The target is a bacterial tRNA (cytidine(34)-2'-O)-methyltransferase.

Target sequence: MFHIVLYQPEIPPNTGNIIRLCANTGAQLHLIHPLGFSLQEKALRRAGLDYHEWACISQYENWDTFILQHQQKQIYACSASAEKCYSKVQYASEDMFLFGPESNGLPKEIVQKFTSLFIPMREHNRSLNLSNAVAVILYEAWRQLGFT

Starting nanobody, numbered sequentially like the target: EVQLVESGGGLVQPGGSLRLSCAASGFTDGLLAMAWFRQAPGKEREGVSGIVTIIDITYYADSVKGRFTISSDNAKNTVYLQMNSLRPEDTAVYYCARSTVLNPEILRPEYVGYWGKGTLVTVSS

Co-folded model of the target and the binder:
Amino acid sequence: MFHIVLYQPEIPPNTGNIIRLCANTGAQLHLIHPLGFSLQEKALRRAGLDYHEWACISQYENWDTFILQHQQKQIYACSASAEKCYSKVQYASEDMFLFGPESNGLPKEIVQKFTSLFIPMREHNRSLNLSNAVAVILYEAWRQLGFT
Amino acid sequence: EVQLVESGGGLVQPGGSLRLSCAASGFTDGLLAMAWFRQAPGKEREGVSGIVTIIDITYYADSVKGRFTISSDNAKNTVYLQMNSLRPEDTAVYYCARSTVLNPEILRPEYVGYWGKGTLVTVSS
């Protein structure tokens, strides 16, 4: 399975969409606090998430707690300033894809520690919505494994 | 910062009861996923019980089912372990823990993000 990691996400509907995406694809979702919202927020609860969707979530009070548990994993940081196009990398089961907050993206200190990925965009386009960026990268990685 | 403070440990006779408390502070989104672990002398730390507060689901090790009850007071950020029908083999240091997972693996120590300092429970005649 693949892992999606959201660093300090800010917008509840984006996280809600990603929770459902991970449940539907078998990916595990990792949330690194502080979030810009509460997991107990009515908007997320009204999304109708069931027990199995909540069970796919892991959460961490900070970056250090997360990285201590996943030091051995291959982590790719997703950033517009990245060195590699996401479609040019060979992915394996248990790979982790790290995404930053909607407003400012990942801290530079974090991006610098990992192989970074970009999604090609036209020069004048607005930033890709977080849930769309996650879906693009996750489905390419899953396609490479034959959707198994 | 982040703190987990256990209380309620002590000496109790076989068949007796104790209630452990864990006051949690410093977490940005409340309790979410909390567990009790225990470590007897010479043994590995083992999961006892866990609670995922957002979906109100509890988990228990087989050795304590029917005797122990985990609960929470989310307004006070406090988790409780009611231990009934205590046995000498329940003697251990009991640790409150904050888990990273919201599923049955809450009882596995490798998914613990933060440990409390522990409180000693001794079950002896």

All structures and changes in binding described here are computational predictions, and none has been checked by measurement.

What does D29W+I54V+R98K do to the starting design? It is predicted to weaken binding greatly. The binder's Asp29 in CDR1 hydrogen-bonds to the target's Ser38 and Leu39 backbone, its Ile54 in CDR2 rests against Leu39, Gln40 and Trp54, and its Arg98 in CDR3 forms a salt bridge with Glu61 and a hydrogen bond with Gln59. The variant has no reliable pose, so the cause is uncertain, though tryptophan cannot accept hydrogen bonds as aspartate does.

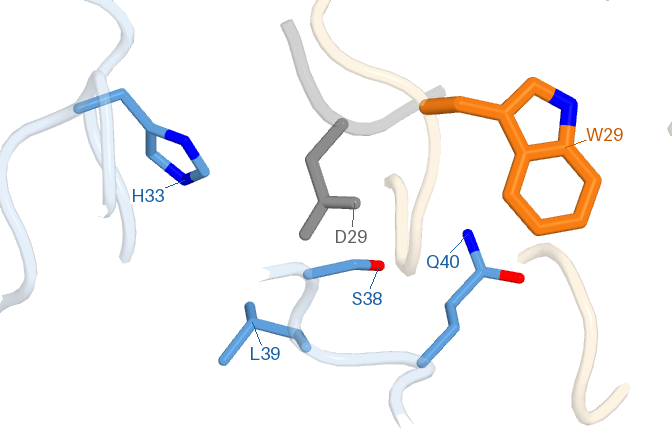
D29W, overlaid on the earlier pose near the target's His33, Ser38, Leu39 and Gln40, with the old side chain gray, the new one orange and target residues blue. Here and below, any dashes link polar atoms that lie close in one sampled model; the description keeps to bonds found in a majority of the models.

How does T28Q+R98K+N103V compare with the start? It ranks far worse, and its placement is unresolved. Originally, the binder's Thr28 hydrogen-bonds to the target's His33, and its Asn103 to the backbone of Ala55, a bond valine's side chain cannot make. Lysine keeps the charge at binder position 98 but may not reproduce arginine's broad hydrogen-bonding reach.

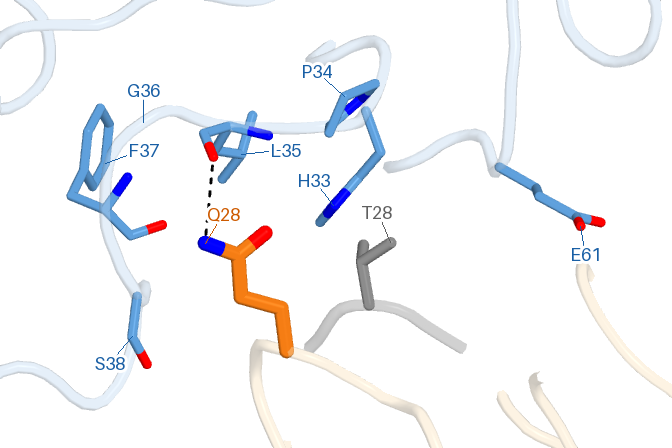
T28Q near the target's His33, Pro34 and Glu61.

What about L102V+G113E+Y114N, all in CDR3? These mutations are predicted to be highly damaging, leaving no trustworthy pose. The binder's Leu102 lies against the target's Ile57 and pairs with its backbone, while Tyr114 contacts the target's Glu61, Asn62 and Thr65. Smaller replacements may cover these surfaces poorly, and glutamate may crowd the spot where the binder's Gly113 grazes Thr65 and Gln69.

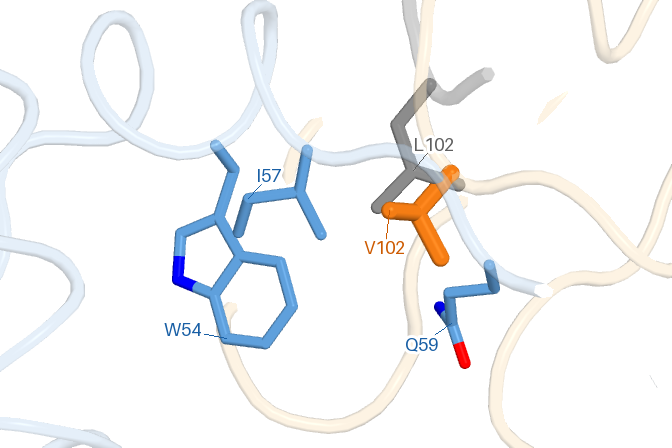
L102V near the target's Trp54, Ile57 and Gln59.

How does I57K+S99F+G113S fare? It is expected to reduce affinity sharply, and no dependable complex emerges. Lysine puts a charge where the binder's Ile57 meets the ring of the target's Tyr51. The binder's Ser99 bonds to Gln59 through its backbone, which a bulky phenylalanine might displace. The share of G113S is unknown.

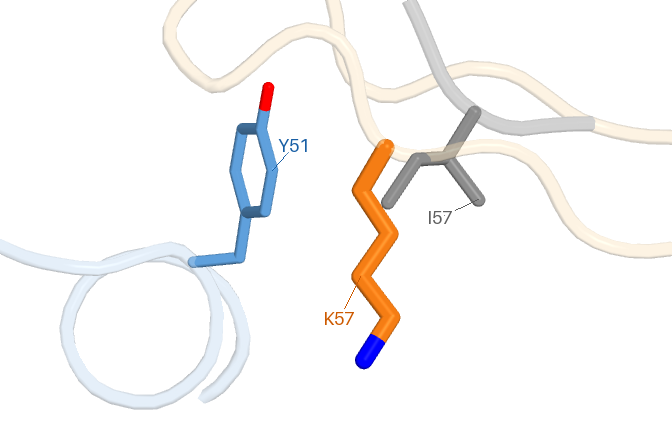
I57K beside the target's Tyr51.

What follows from I57T+Y59R+Y111R? The variant ranks far below the start, with no clear binding mode. The binder's Ile57 and Tyr59 both engage the target's Tyr51, by nonpolar contact and a hydrogen bond respectively, and its Tyr111 only brushes Gln69. A smaller polar residue and a charged one may suit the Tyr51 ring less well.

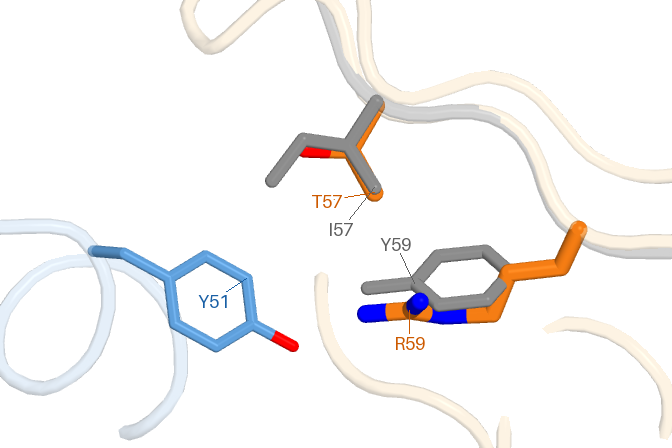
I57T+Y59R, overlaid on the earlier pose beside the target's Tyr51.

What is the effect of F27L+D29T+V101K? Binding is predicted to weaken. Leu27 keeps phenylalanine's contact with the target's Glu61, and Lys101, replacing a barely engaged valine, hydrogen-bonds to Ser58. Thr29, however, trades aspartate's bonds to the target's Ser38 and Leu39 for one to Glu61. The binder's Thr28 also loses its bond to His33, and Arg98 and Ser99 lose theirs to Gln59. These losses appear to outweigh the gains, and the start remains the working design.

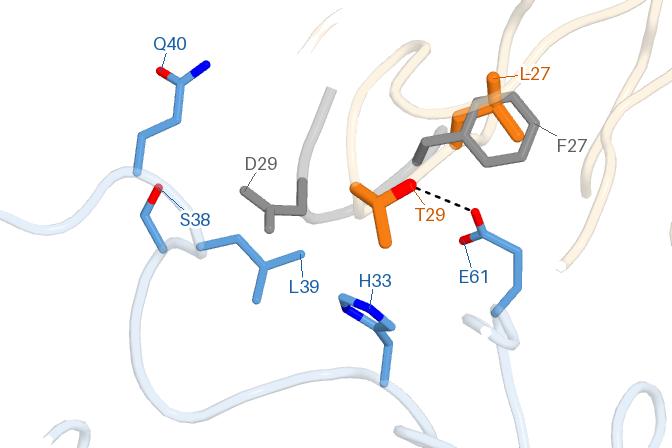
F27L+D29T near the target's His33, Ser38, Leu39 and Glu61.

Where does T28Y+L102F+N103H stand? It is predicted to strengthen binding and becomes the working design. Tyr28 exchanges threonine's hydrogen bond to the target's His33 for packing against His33 and Pro34. Phe102 loses leucine's backbone pairing with the target's Ile57 but spreads across Trp54, Ile57 and Gln59. His103 still touches Ala55, without asparagine's hydrogen bond, and the binder's Leu32 loosens from Leu39 and Gln59. Broad aromatic contact plausibly repays these losses, although no mutation can be credited alone.

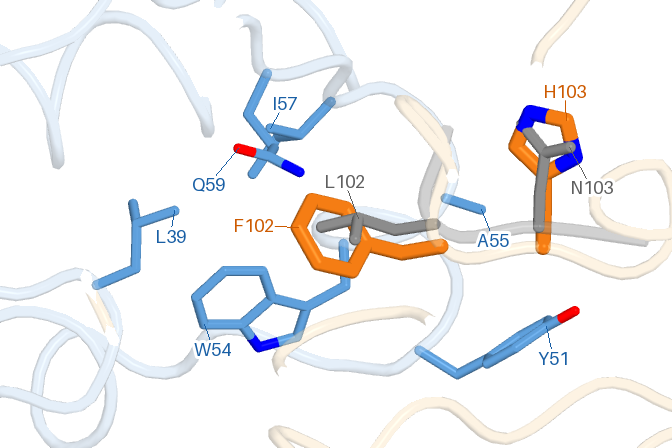
L102F+N103H near the target's Trp54, Ala55, Ile57 and Gln59.

What happens when I55F+E110T+Y114R is added? Predicted affinity is greatly reduced. Phe55 extends isoleucine's contact with the target's Trp54 to Asp50 and Tyr51. But Arg114 gives up tyrosine's contacts with Glu61 and Asn62, Thr110 loses a faint touch on Gln69, and the binder's Tyr28 lets go of His33 and Glu61. A local gain seems unable to offset loosening elsewhere.

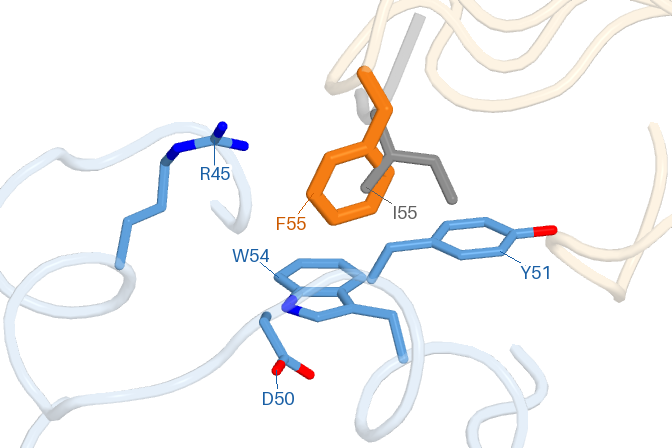
I55F near the target's Asp50, Tyr51 and Trp54.

How does I54E+Y59F+R98S compare with the working design? It ranks much worse and cannot be placed with confidence. Glutamate brings a charge to the largely nonpolar patch around the target's Leu39 and Trp54, and serine cannot form Arg98's salt bridge with Glu61. Either could be costly. Y59F removes a hydroxyl from a binder residue that now only skims the target's Tyr51.

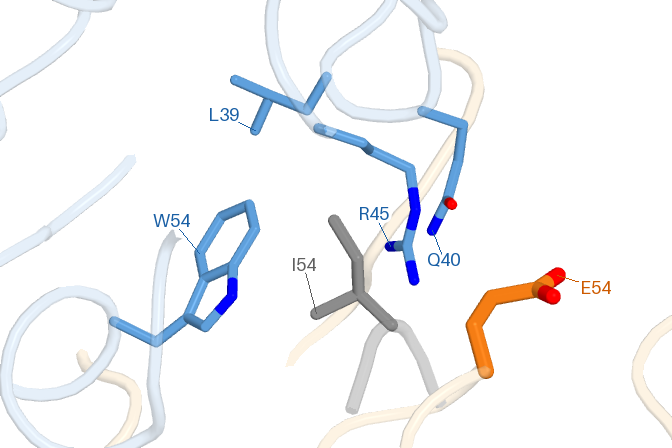
I54E near the target's Leu39, Gln40 and Trp54.

What comes of Y28N+D29S+P104I? The combination is predicted to be very damaging. Asn28 hydrogen-bonds to the target's His33 and still touches Pro34, but lacks tyrosine's ring. Ser29 makes only glancing contacts where aspartate bonded to the target's Ser38, Leu39 and Gln40, and Ile104 loses proline's light touch on Tyr51. The binder's Val112 and Tyr114 also lose bonds to Gln69 and Asn62. Shorter-reaching CDR1 side chains may hold this target loop too loosely.

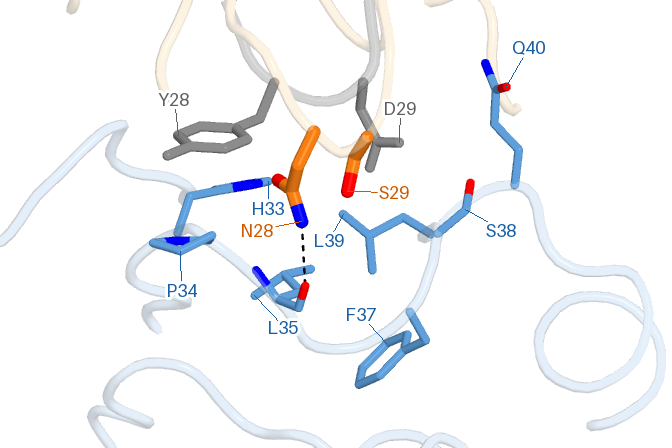
Y28N+D29S near the target's His33, Pro34, Ser38 and Leu39.

And Y28V+I54Y+Y59F? A large drop in affinity is expected, with no credible pose to explain it. Valine offers less surface than the binder's Tyr28 to the target's His33 and Pro34, and tyrosine may be too large for Ile54's place beside Leu39 and Trp54. Y59F again alters a marginal contact with Tyr51.

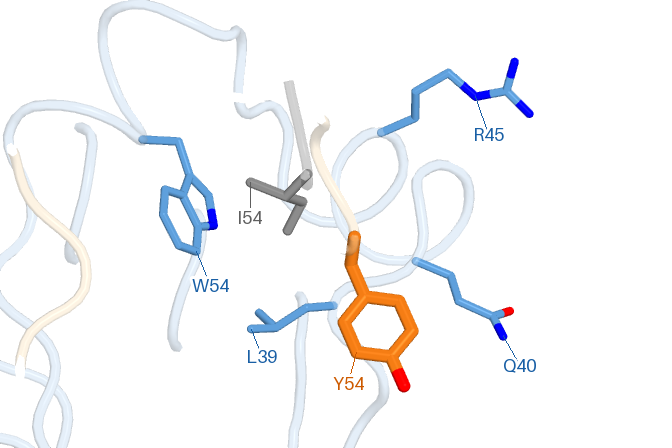
I54Y near the target's Leu39, Gln40 and Trp54.

What does I55M+T100N+Y114H bring? It is predicted to be tolerated, ranking about level, and is not carried forward. Met55 reaches the target's Tyr51 as well as Trp54. Asn100 keeps threonine's backbone pairing with Gln59 and contact with Tyr60, adds packing on Gln59, and restores a hydrogen bond to Gln69 that the start had. His114 loses tyrosine's hold on the target's Glu61 and Asn62, so gains and losses may cancel.

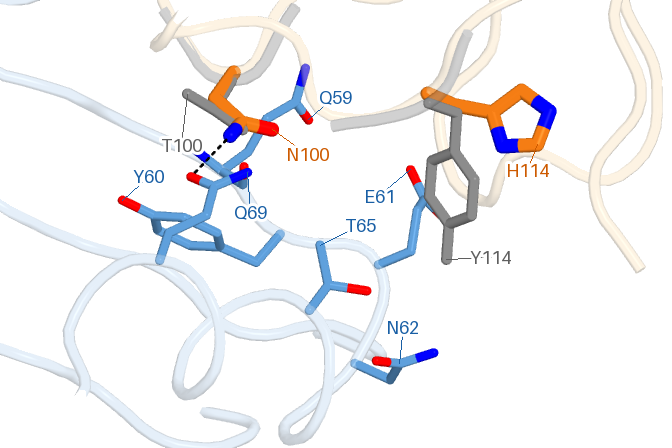
T100N+Y114H near the target's Gln59, Tyr60, Glu61, Asn62 and Gln69.

How about R98P+G113R+Y114H? Binding is predicted to weaken severely, and the pose is undetermined. Proline removes the salt bridge to the target's Glu61 and constrains the CDR3 backbone, while Arg113 adds bulk near Thr65 and Gln69. Since Y114H appeared in a tolerated variant, the other mutations are likelier causes.

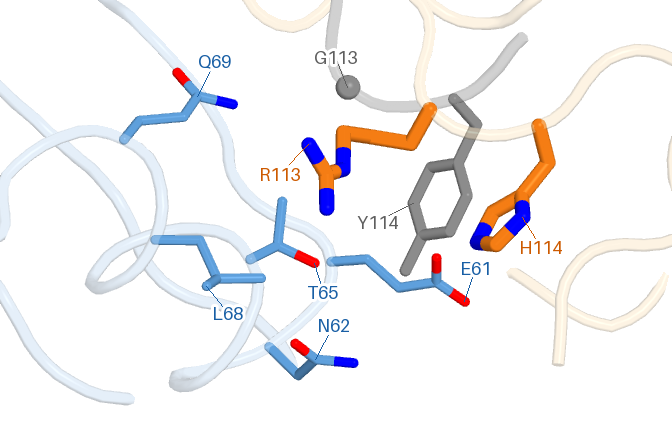
G113R+Y114H near the target's Glu61, Asn62, Thr65 and Gln69.

What is the result of D29Y+L32H+I57L? It ranks far worse than the working design. Tyr29 abandons aspartate's bonds along the target's Ser38 to Gln40 and lies against His33, Gln59 and Glu61 instead. His32 hydrogen-bonds to Gln59, which leucine only grazed, and Leu57 keeps the Tyr51 contact. The binder's Val2 now touches Glu61, but Phe27 leaves it and Ser99 loses its bond to Gln59. The new contacts seem poor substitutes for the old.

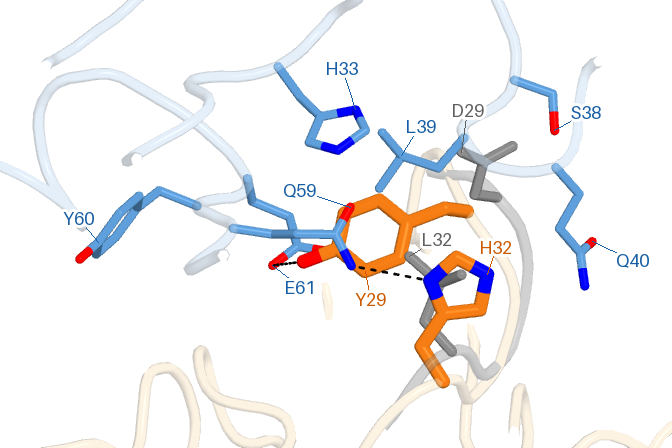
D29Y+L32H near the target's His33, Ser38, Gln59 and Glu61.

How does Y28W+Y59I+S99G perform? It is expected to reduce affinity substantially, and yields no convincing pose. Tryptophan may overfill Tyr28's place on the target's His33 and Pro34, and glycine may loosen the backbone with which the binder's Ser99 bonds to Gln59. Y59I removes a ring near the target's Tyr51. Which matters most is unclear.

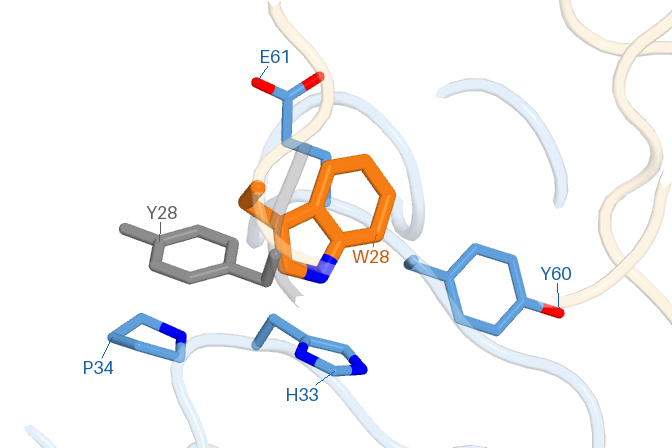
Y28W near the target's His33, Pro34 and Glu61.

What does T53V+T100Q+E105G do? It is predicted to be advantageous and becomes the working design. Gln100 preserves the backbone pairing with the target's Gln59 and the Tyr60 contact, while its longer amide side chain lies along Gln59 and hydrogen-bonds to Gln69. The binder's Tyr28 and Val112 lose backbone bonds to Glu61 and Gln69. Binder positions 53 and 105 have no lasting target contact before or after, so Gln100 is the most visible explanation, though indirect effects remain possible.

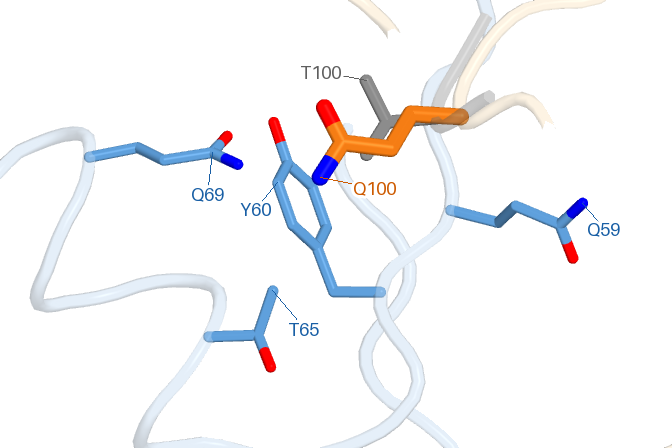
T100Q near the target's Gln59, Tyr60, Thr65 and Gln69.

The best design overall carries T28Y+T53V+T100Q+L102F+N103H+E105G and ranks far better than the start, with moderate confidence in its predicted interface.

Final sequence: EVQLVESGGGLVQPGGSLRLSCAASGFYDGLLAMAWFRQAPGKEREGVSGIVVIIDITYYADSVKGRFTISSDNAKNTVYLQMNSLRPEDTAVYYCARSQVFHPGILRPEYVGYWGKGTLVTVSS

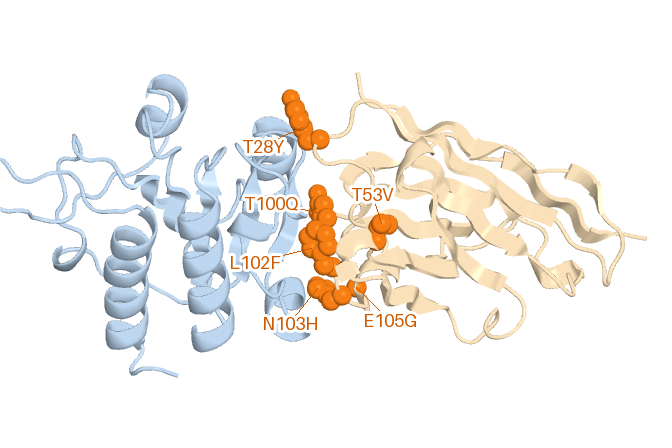
The final complex, with the target pale blue, the binder pale orange and side chains that differ from the start as orange spheres.

What, then, does this target want from a binder? The predictions favor a CDR3 that pairs its backbone with the target's Gln59 through positions 99 and 100, with Arg98 facing Glu61, an amide at 100 reaching Gln69, Phe102 covering Trp54 and Ile57, and His103 on Ala55. In CDR1 they favor Phe27 against the target's Glu61, Tyr28 on His33 and Pro34, and Asp29 bonding to Ser38 and Leu39. In CDR2 they favor aliphatic side chains at 54, 55 and 57 against the target's Leu39, Trp54 and Tyr51.

They argue against replacing the binder's Asp29, Ile54, Arg98 or Ser99, enlarging its Gly113, or putting charge into the nonpolar CDR2 contacts, since every variant doing so ranks worse. Those mutations always come with others, however, so each warning is an inference.